A methionine sits on a helix of RidA, an enamine deaminase of the YjgF/YER057c/UK114 family from Actinomycetes, offering a flexible, greasy side chain in otherwise mixed surroundings. Nearby are an alanine, a serine, several glutamates and a loop with a pair of prolines. This is the site for our binder, a 118-residue nanobody.

The target: MPVQYLSPNEMIPDVPYRHVAVGTGERLVFIAGQVAHMPDGSRIPEDLSGQVGQALRNVKRGLEAAGASFSDVVRLTVYVTDWQASKMEAFMEGVESVADEIGLQLPMPPASLIAVVQLFEPGVLVEIEATAVL

The starting nanobody: EVQLVESGGGLVQPGGSLTLSCAASGFSSRIWFMAWYRQAPGKKRELVAGITSYGGTEYMDSVKGRFTISRDNAKNSVYLQMNSLRAEDTAVYYCAAQDPSSGYRYYWGQGTLVTVSS

Every structure and binding outcome here is computed, with nothing measured. Residues are numbered sequentially along each chain, not by an antibody scheme.

That methionine is M88. In the starting model, the nanobody's Y104 rests against it, while the nanobody's CDR1 and CDR2 loops reach both the target's I12–P16 loop and the helix around A85. Each trial mutates the current lead, which at first is the starting nanobody.

## Trial 1: W32Y

True or false: W32Y loosens binding. True, says the prediction, and the mutation is dropped.

In CDR1, W32 lies against the target's A85. With tyrosine there, the complex cannot be modelled with confidence. The smaller ring may fill the space less well in this version of the nanobody.

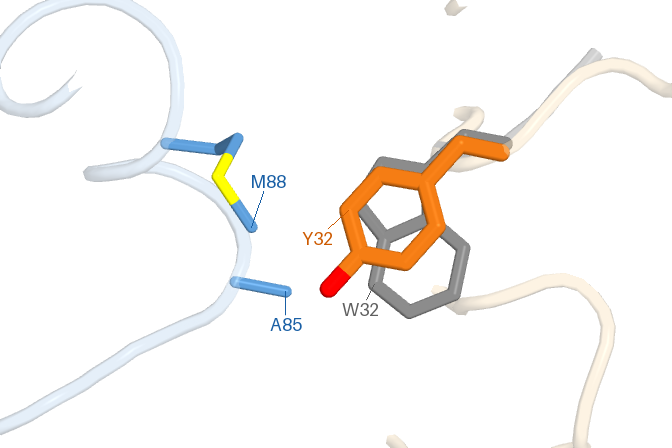
W32Y near the target's A85 and M88, with the old side chain in gray, the new one in orange and target residues in blue. Only one of the repeated predictions is pictured each time, with dashes for its possible hydrogen bonds; the discussion ignores those that don't recur across predictions.

## Trial 2: Y104W

Tighter or looser after Y104W? Predicted looser, so tyrosine stays.

Y104, in CDR3, nestles among the target's P16, M88 and M92. Tryptophan leaves the nanobody without a reliable placement, perhaps because its double ring is too bulky for this patch.

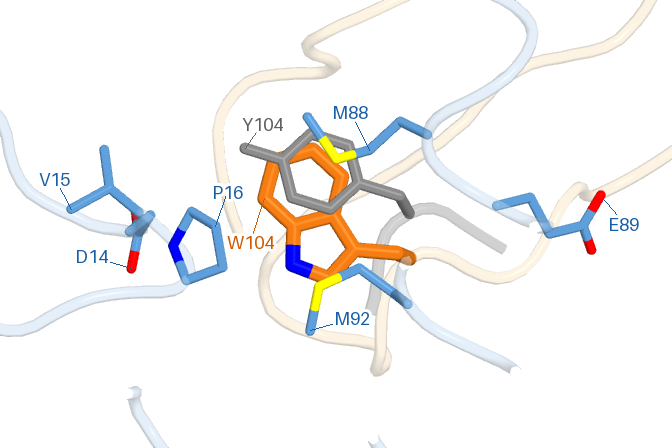
Y104W with the target's P16, M88 and M92.

## Trial 3: S29N, E58S, Y104F, Y106F

If the current lead acquires S29N, E58S, Y104F and Y106F, which way does binding move? Sharply downward, by prediction, and none is kept.

In the current lead, S29 touches the target's D14 and Y104 covers the methionine patch. The nanobody's E58 hydrogen-bonds to the target's A85 and S86, and its Y106 to S86 and E89. The variant yields no trustworthy complex. Lost hydrogen bonds are a plausible cause, but this trial cannot single out a mutation.

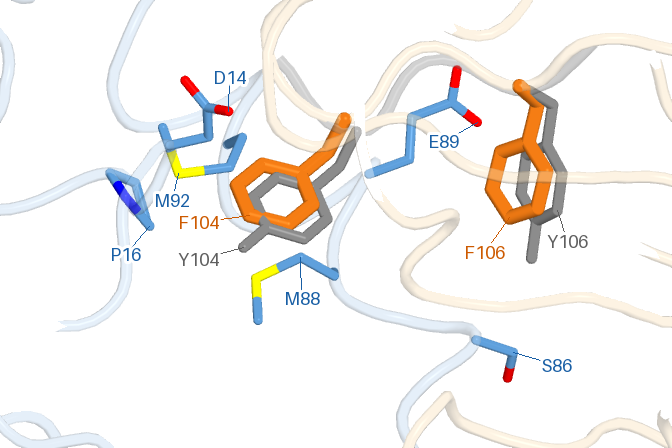
Y104F and Y106F laid onto the earlier design's pose, near the target's P16, S86, M88, E89 and M92.

## Trial 4: Y104F

Can I order Y104F alone without worrying about losing binding? Yes, predicted binding holds steady, though the current lead stays as it is.

Phenylalanine still meets the target's P16 and M88, while the M92 contact drops away. The tyrosine hydroxyl seems dispensable on this nonpolar surface.

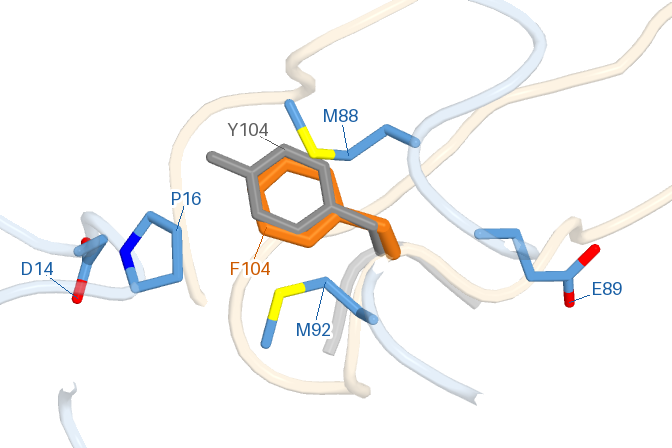
Y104F beside the target's P16, M88 and M92.

## Trial 5: Y54G, Q98M, D99S, R105P

True or false: combining Y54G, Q98M, D99S and R105P weakens binding. False; modelled binding is roughly equal, and the set is not carried forward.

Glycine at 54 in CDR2 gives up the target's I12. In CDR3, proline at 105 loses the contact with E89 and the salt bridge to E96, and position 99 has no lasting contact either way. Meanwhile, the nanobody's M98 reaches M88, and its G103 backbone hydrogen-bonds to E96. Gains and losses may cancel.

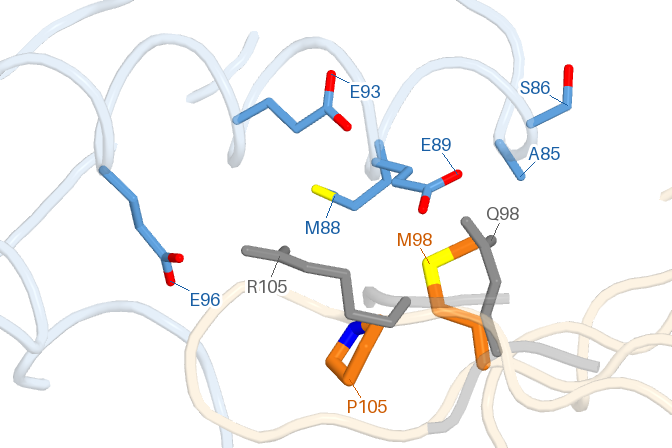
Q98M and R105P with the target's M88, E89, E93 and E96.

## Trial 6: E58Q

Does E58Q tighten or loosen binding? It loosens predicted binding a great deal and is discarded.

E58, in CDR2, leans on the target's Q84 and hydrogen-bonds to S86 and the backbone of A85. Glutamine is nearly the same shape, yet no convincing complex emerges. Charge probably matters, since the exposed backbone NH groups at the start of a helix suit a carboxylate.

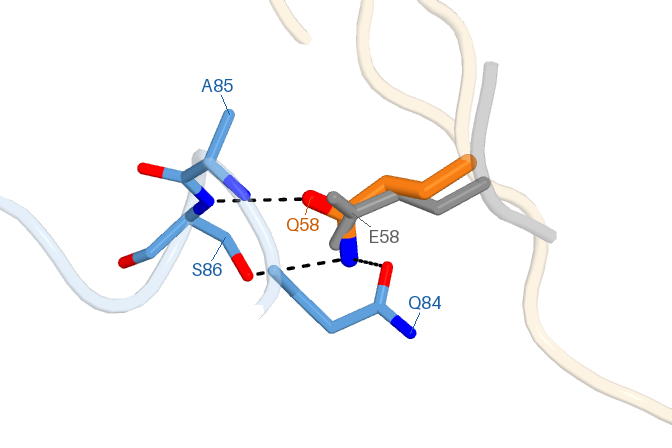
E58Q with the target's Q84, A85 and S86.

## Trial 7: F33N

Suppose the current lead takes on F33N: where does binding go? Far down, in the prediction, so phenylalanine remains.

F33, in CDR1, covers the target's A85 and S86, whose small side chains let a broad ring come close. With asparagine, the placement becomes uncertain. A short polar group likely makes a poor cover.

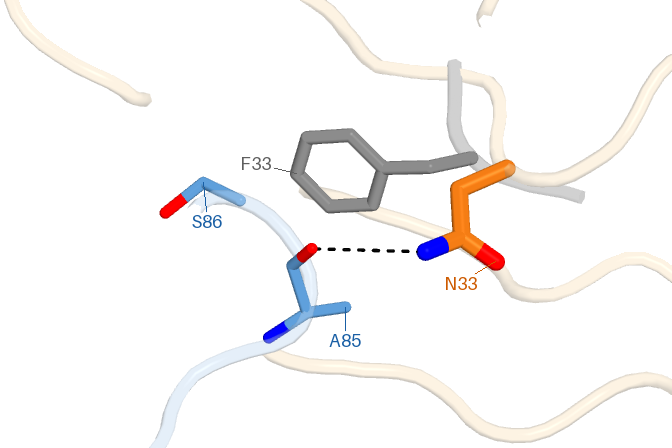
F33N with the target's A85 and S86.

## Trial 8: W32Y, Q98L, S102N, Y104F

Can I order W32Y, Q98L, S102N and Y104F together without losing binding? Yes, binding is expected to improve, and this variant becomes the current lead.

Y32 keeps the target's A85 and adds M88. In CDR3, Q98 only grazes the helix, whereas L98 presses against M88. F104 holds P16, M88 and M92, and position 102 stays out of steady contact.

A nonpolar cluster around M88 may explain the gain, but no single mutation can take the credit. Alone, W32Y hurts the prediction and Y104F is neutral, so context matters.

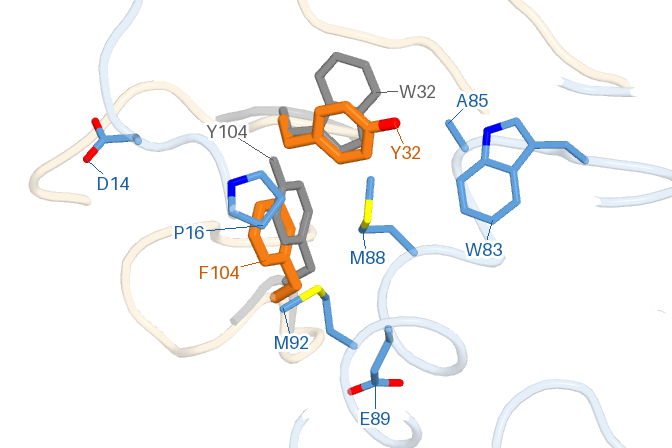
Y104F and W32Y among the target's P16, W83, A85, M88 and M92.

## Trial 9: R30Y

True or false: the R30Y variant binds less tightly than the current lead. False; the two are predicted to be about level, and arginine stays.

Either side chain at this CDR1 position rests on the target's I12. The nanobody's S29 gains a hydrogen bond to D14, with no clear overall benefit.

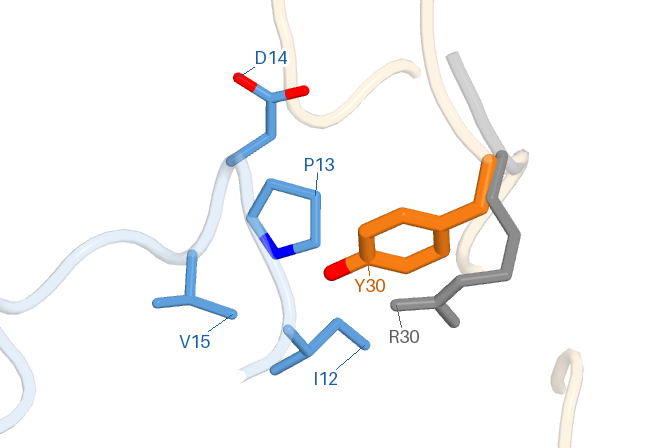
R30Y along the target's I12, P13, D14 and V15.

## Trial 10: F104Q

Tighter or looser with F104Q? Much looser, as computed, so it is rejected.

The nanobody's ring against P16, M88 and M92 gives way to a polar amide, and the model finds no dependable arrangement. Those target side chains presumably offer glutamine little in return for shedding its water.

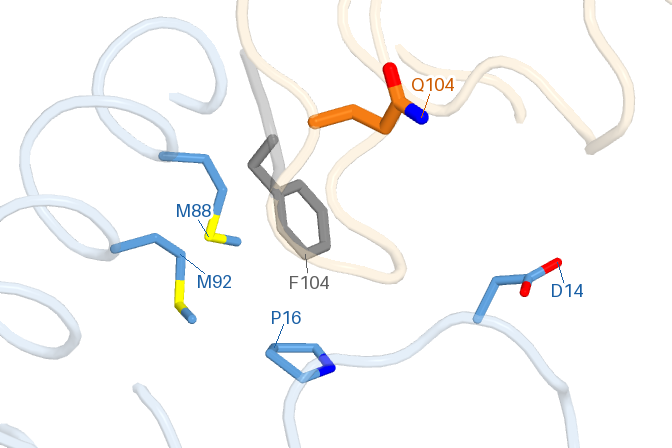
F104Q laid onto the earlier design's pose, with the target's D14, P16, M88 and M92.

## Trial 11: D99S

Which way would binding move if the current lead picked up D99S? Upward, the model predicts, and S99 joins the current lead.

Neither residue at this CDR3 position touches the target consistently, so contacts do not explain the result. Removing a negative charge may ease repulsion from an acidic site, or the loop may settle differently. In trial 5, the accompanying mutations could have masked such an effect.

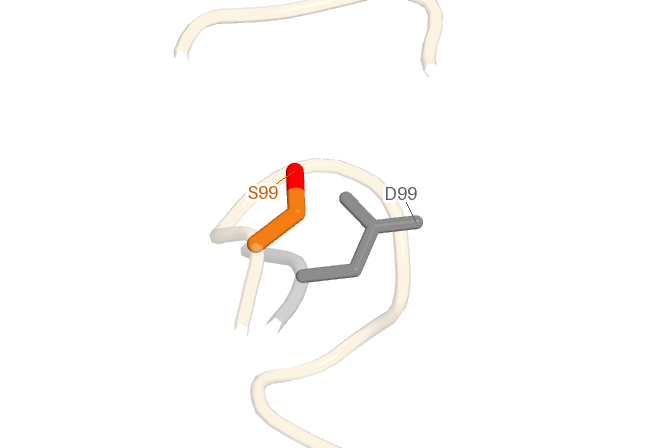
D99S, with no target residue close enough to be drawn.

## Trial 12: Y106R

Can I order Y106R and count on keeping binding? No, predicted binding drops, and tyrosine is retained.

Y106, in CDR3, lies along the target's E89, bonds to it through its own backbone, and hydrogen-bonds to the backbone of S86. Arginine keeps the E89 contacts and adds a salt bridge there, but loses S86. Elsewhere, the nanobody's R30 gains a bond to the D14 backbone and its L98 meets E89. Apparently these additions cannot replace what tyrosine provides.

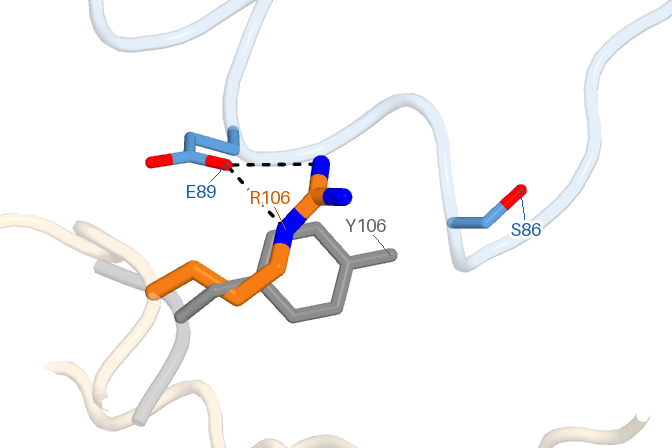
Y106R with the target's S86 and E89.

## Trial 13: F33E

True or false: F33E weakens binding. True, and the predicted loss is large, so it is left behind.

Glutamate still touches the target's A85 and S86, but other contacts shift. The nanobody's Y32 loses A85 and its Y106 loses the S86 bond, although R30 gains contact with I12 and L98 with M88. Together with F33N, this suggests a need for a nonpolar ring that also supports the surrounding interface.

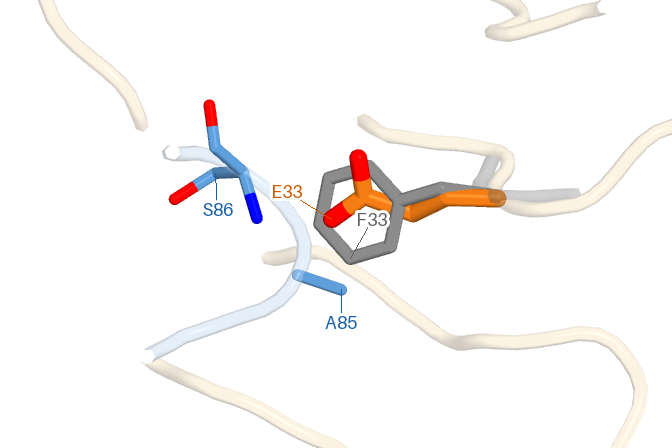
F33E beside the target's A85 and S86.

## Trial 14: Y106N

Is binding tighter or looser after Y106N? Looser in the model, and the current lead stands.

Asparagine preserves the contacts with the target's E89 and adds a hydrogen bond to it, while the nanobody's L98 picks up M88. Again the S86 backbone bond disappears, probably beyond this short side chain's reach.

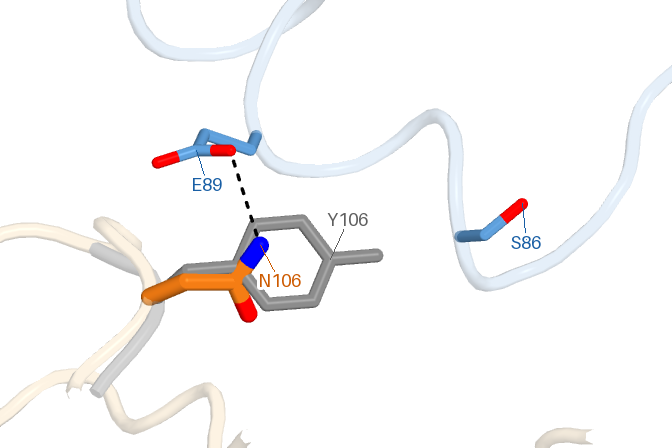
Y106N beside the target's S86 and E89.

## Trial 15: E58H

Imagine the current lead with E58H: which way does binding shift? Downward, by prediction, so glutamate stays.

E58 now bonds to the backbones of the target's A85 and S86, and to the S86 side chain. Histidine loses this network and merely brushes Q84. The nanobody's Y54 regains I12, seemingly too little to compensate. As with glutamine, the missing carboxylate is the likely problem.

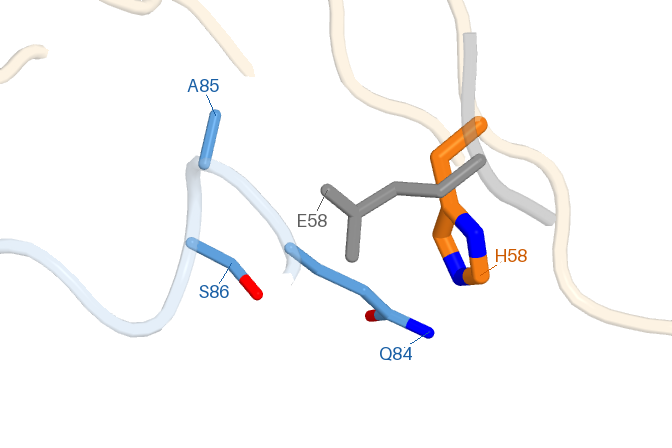
E58H near the target's Q84, A85 and S86.

## Trial 16: F104L

Can I order F104L without risking binding? No, a steep fall is predicted, and it is not adopted.

Leucine is hydrophobic, yet putting it in place of the ring on the target's P16, M88 and M92 leaves no credible binding geometry. The patch seems to need a flat aromatic face, a common partner for both proline and methionine.

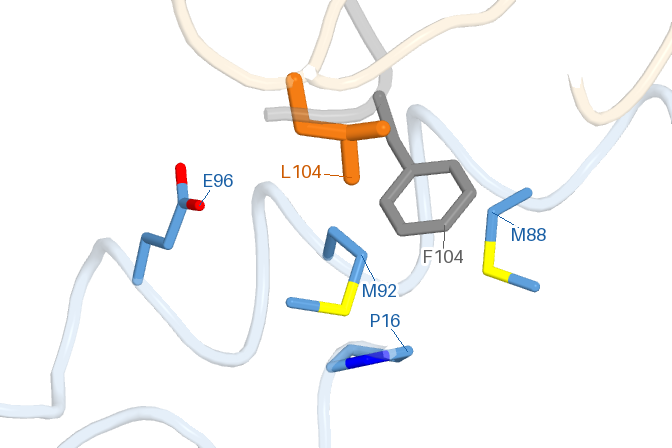
F104L laid onto the earlier design's pose, with the target's P16, M88, M92 and E96.

## Trial 17: Y106H

True or false: Y106H loosens binding. True in the prediction, so tyrosine keeps its place.

Histidine holds on to the target's E89 and adds a hydrogen bond there, but misses the S86 backbone. The nanobody's E58 also loses a bond to S86. Arginine, asparagine and histidine all trade S86 for more E89, which appears to be a poor exchange.

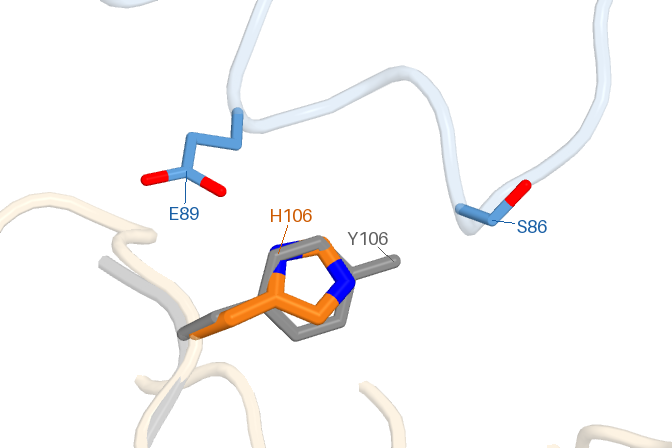
Y106H near the target's S86 and E89.

## Trial 18: R30Y

Tighter or looser after R30Y, with S99 now in place? Predicted tighter, and Y30 enters the current lead.

Here R30 only skims the target's I12. Tyrosine settles against I12 and D14 and hydrogen-bonds to the D14 backbone, while the nanobody's S29 gains a bond to D14. The same mutation is neutral in trial 9, and the backgrounds differ only by D99S, which may alter how CDR1 meets the target loop.

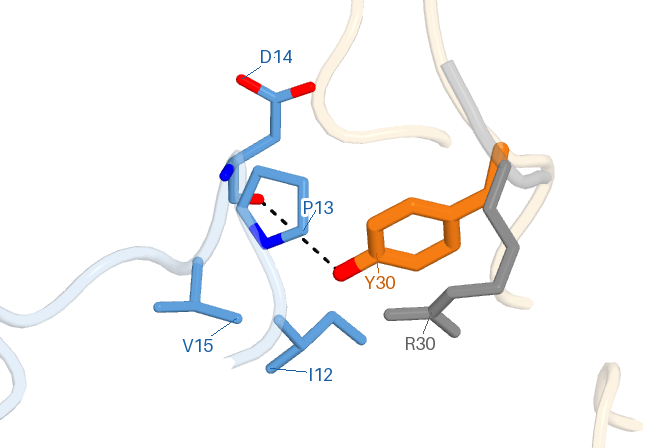
R30Y with the target's I12, P13, D14 and V15.

## What this target wants

The best design overall carries R30Y, W32Y, Q98L, D99S, S102N and Y104F. Its interface is modelled with confidence, and its predicted binding is far better than the starting nanobody's.

Its sequence: EVQLVESGGGLVQPGGSLTLSCAASGFSSYIYFMAWYRQAPGKKRELVAGITSYGGTEYMDSVKGRFTISRDNAKNSVYLQMNSLRAEDTAVYYCAALSPSNGFRYYWGQGTLVTVSS

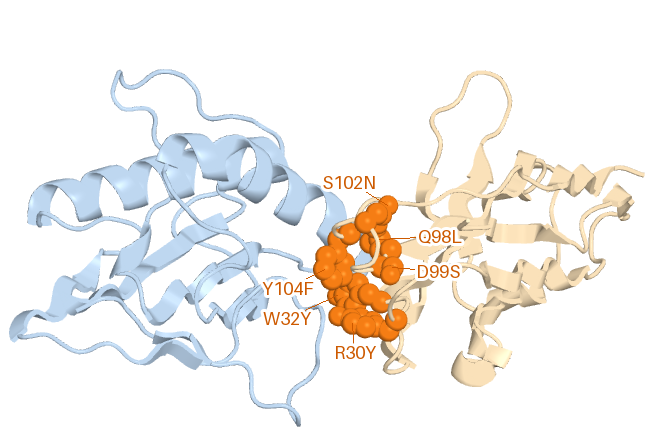
The whole final complex, with the target in pale blue, the nanobody in pale orange and side chains that differ from the start as orange spheres.

The predictions favor an interface built on nanobody positions 33, 58, 104 and 106. They call for phenylalanine at 33 over the target's A85 and S86, glutamate at 58 at the start of that helix, and tyrosine at 106 spanning S86 and E89. At 104, they prefer a single aromatic ring against P16, M88 and M92.

Around that core, they favor the nanobody's Y32 and L98 near M88 as part of a combination, serine over aspartate at 99, and, with that serine present, Y30 on the target's I12 and D14.

They argue against polar replacements at 33, losing the carboxylate at 58, a larger or nonaromatic side chain at 104, and giving up the S86 backbone bond at 106 for extra bonds to E89.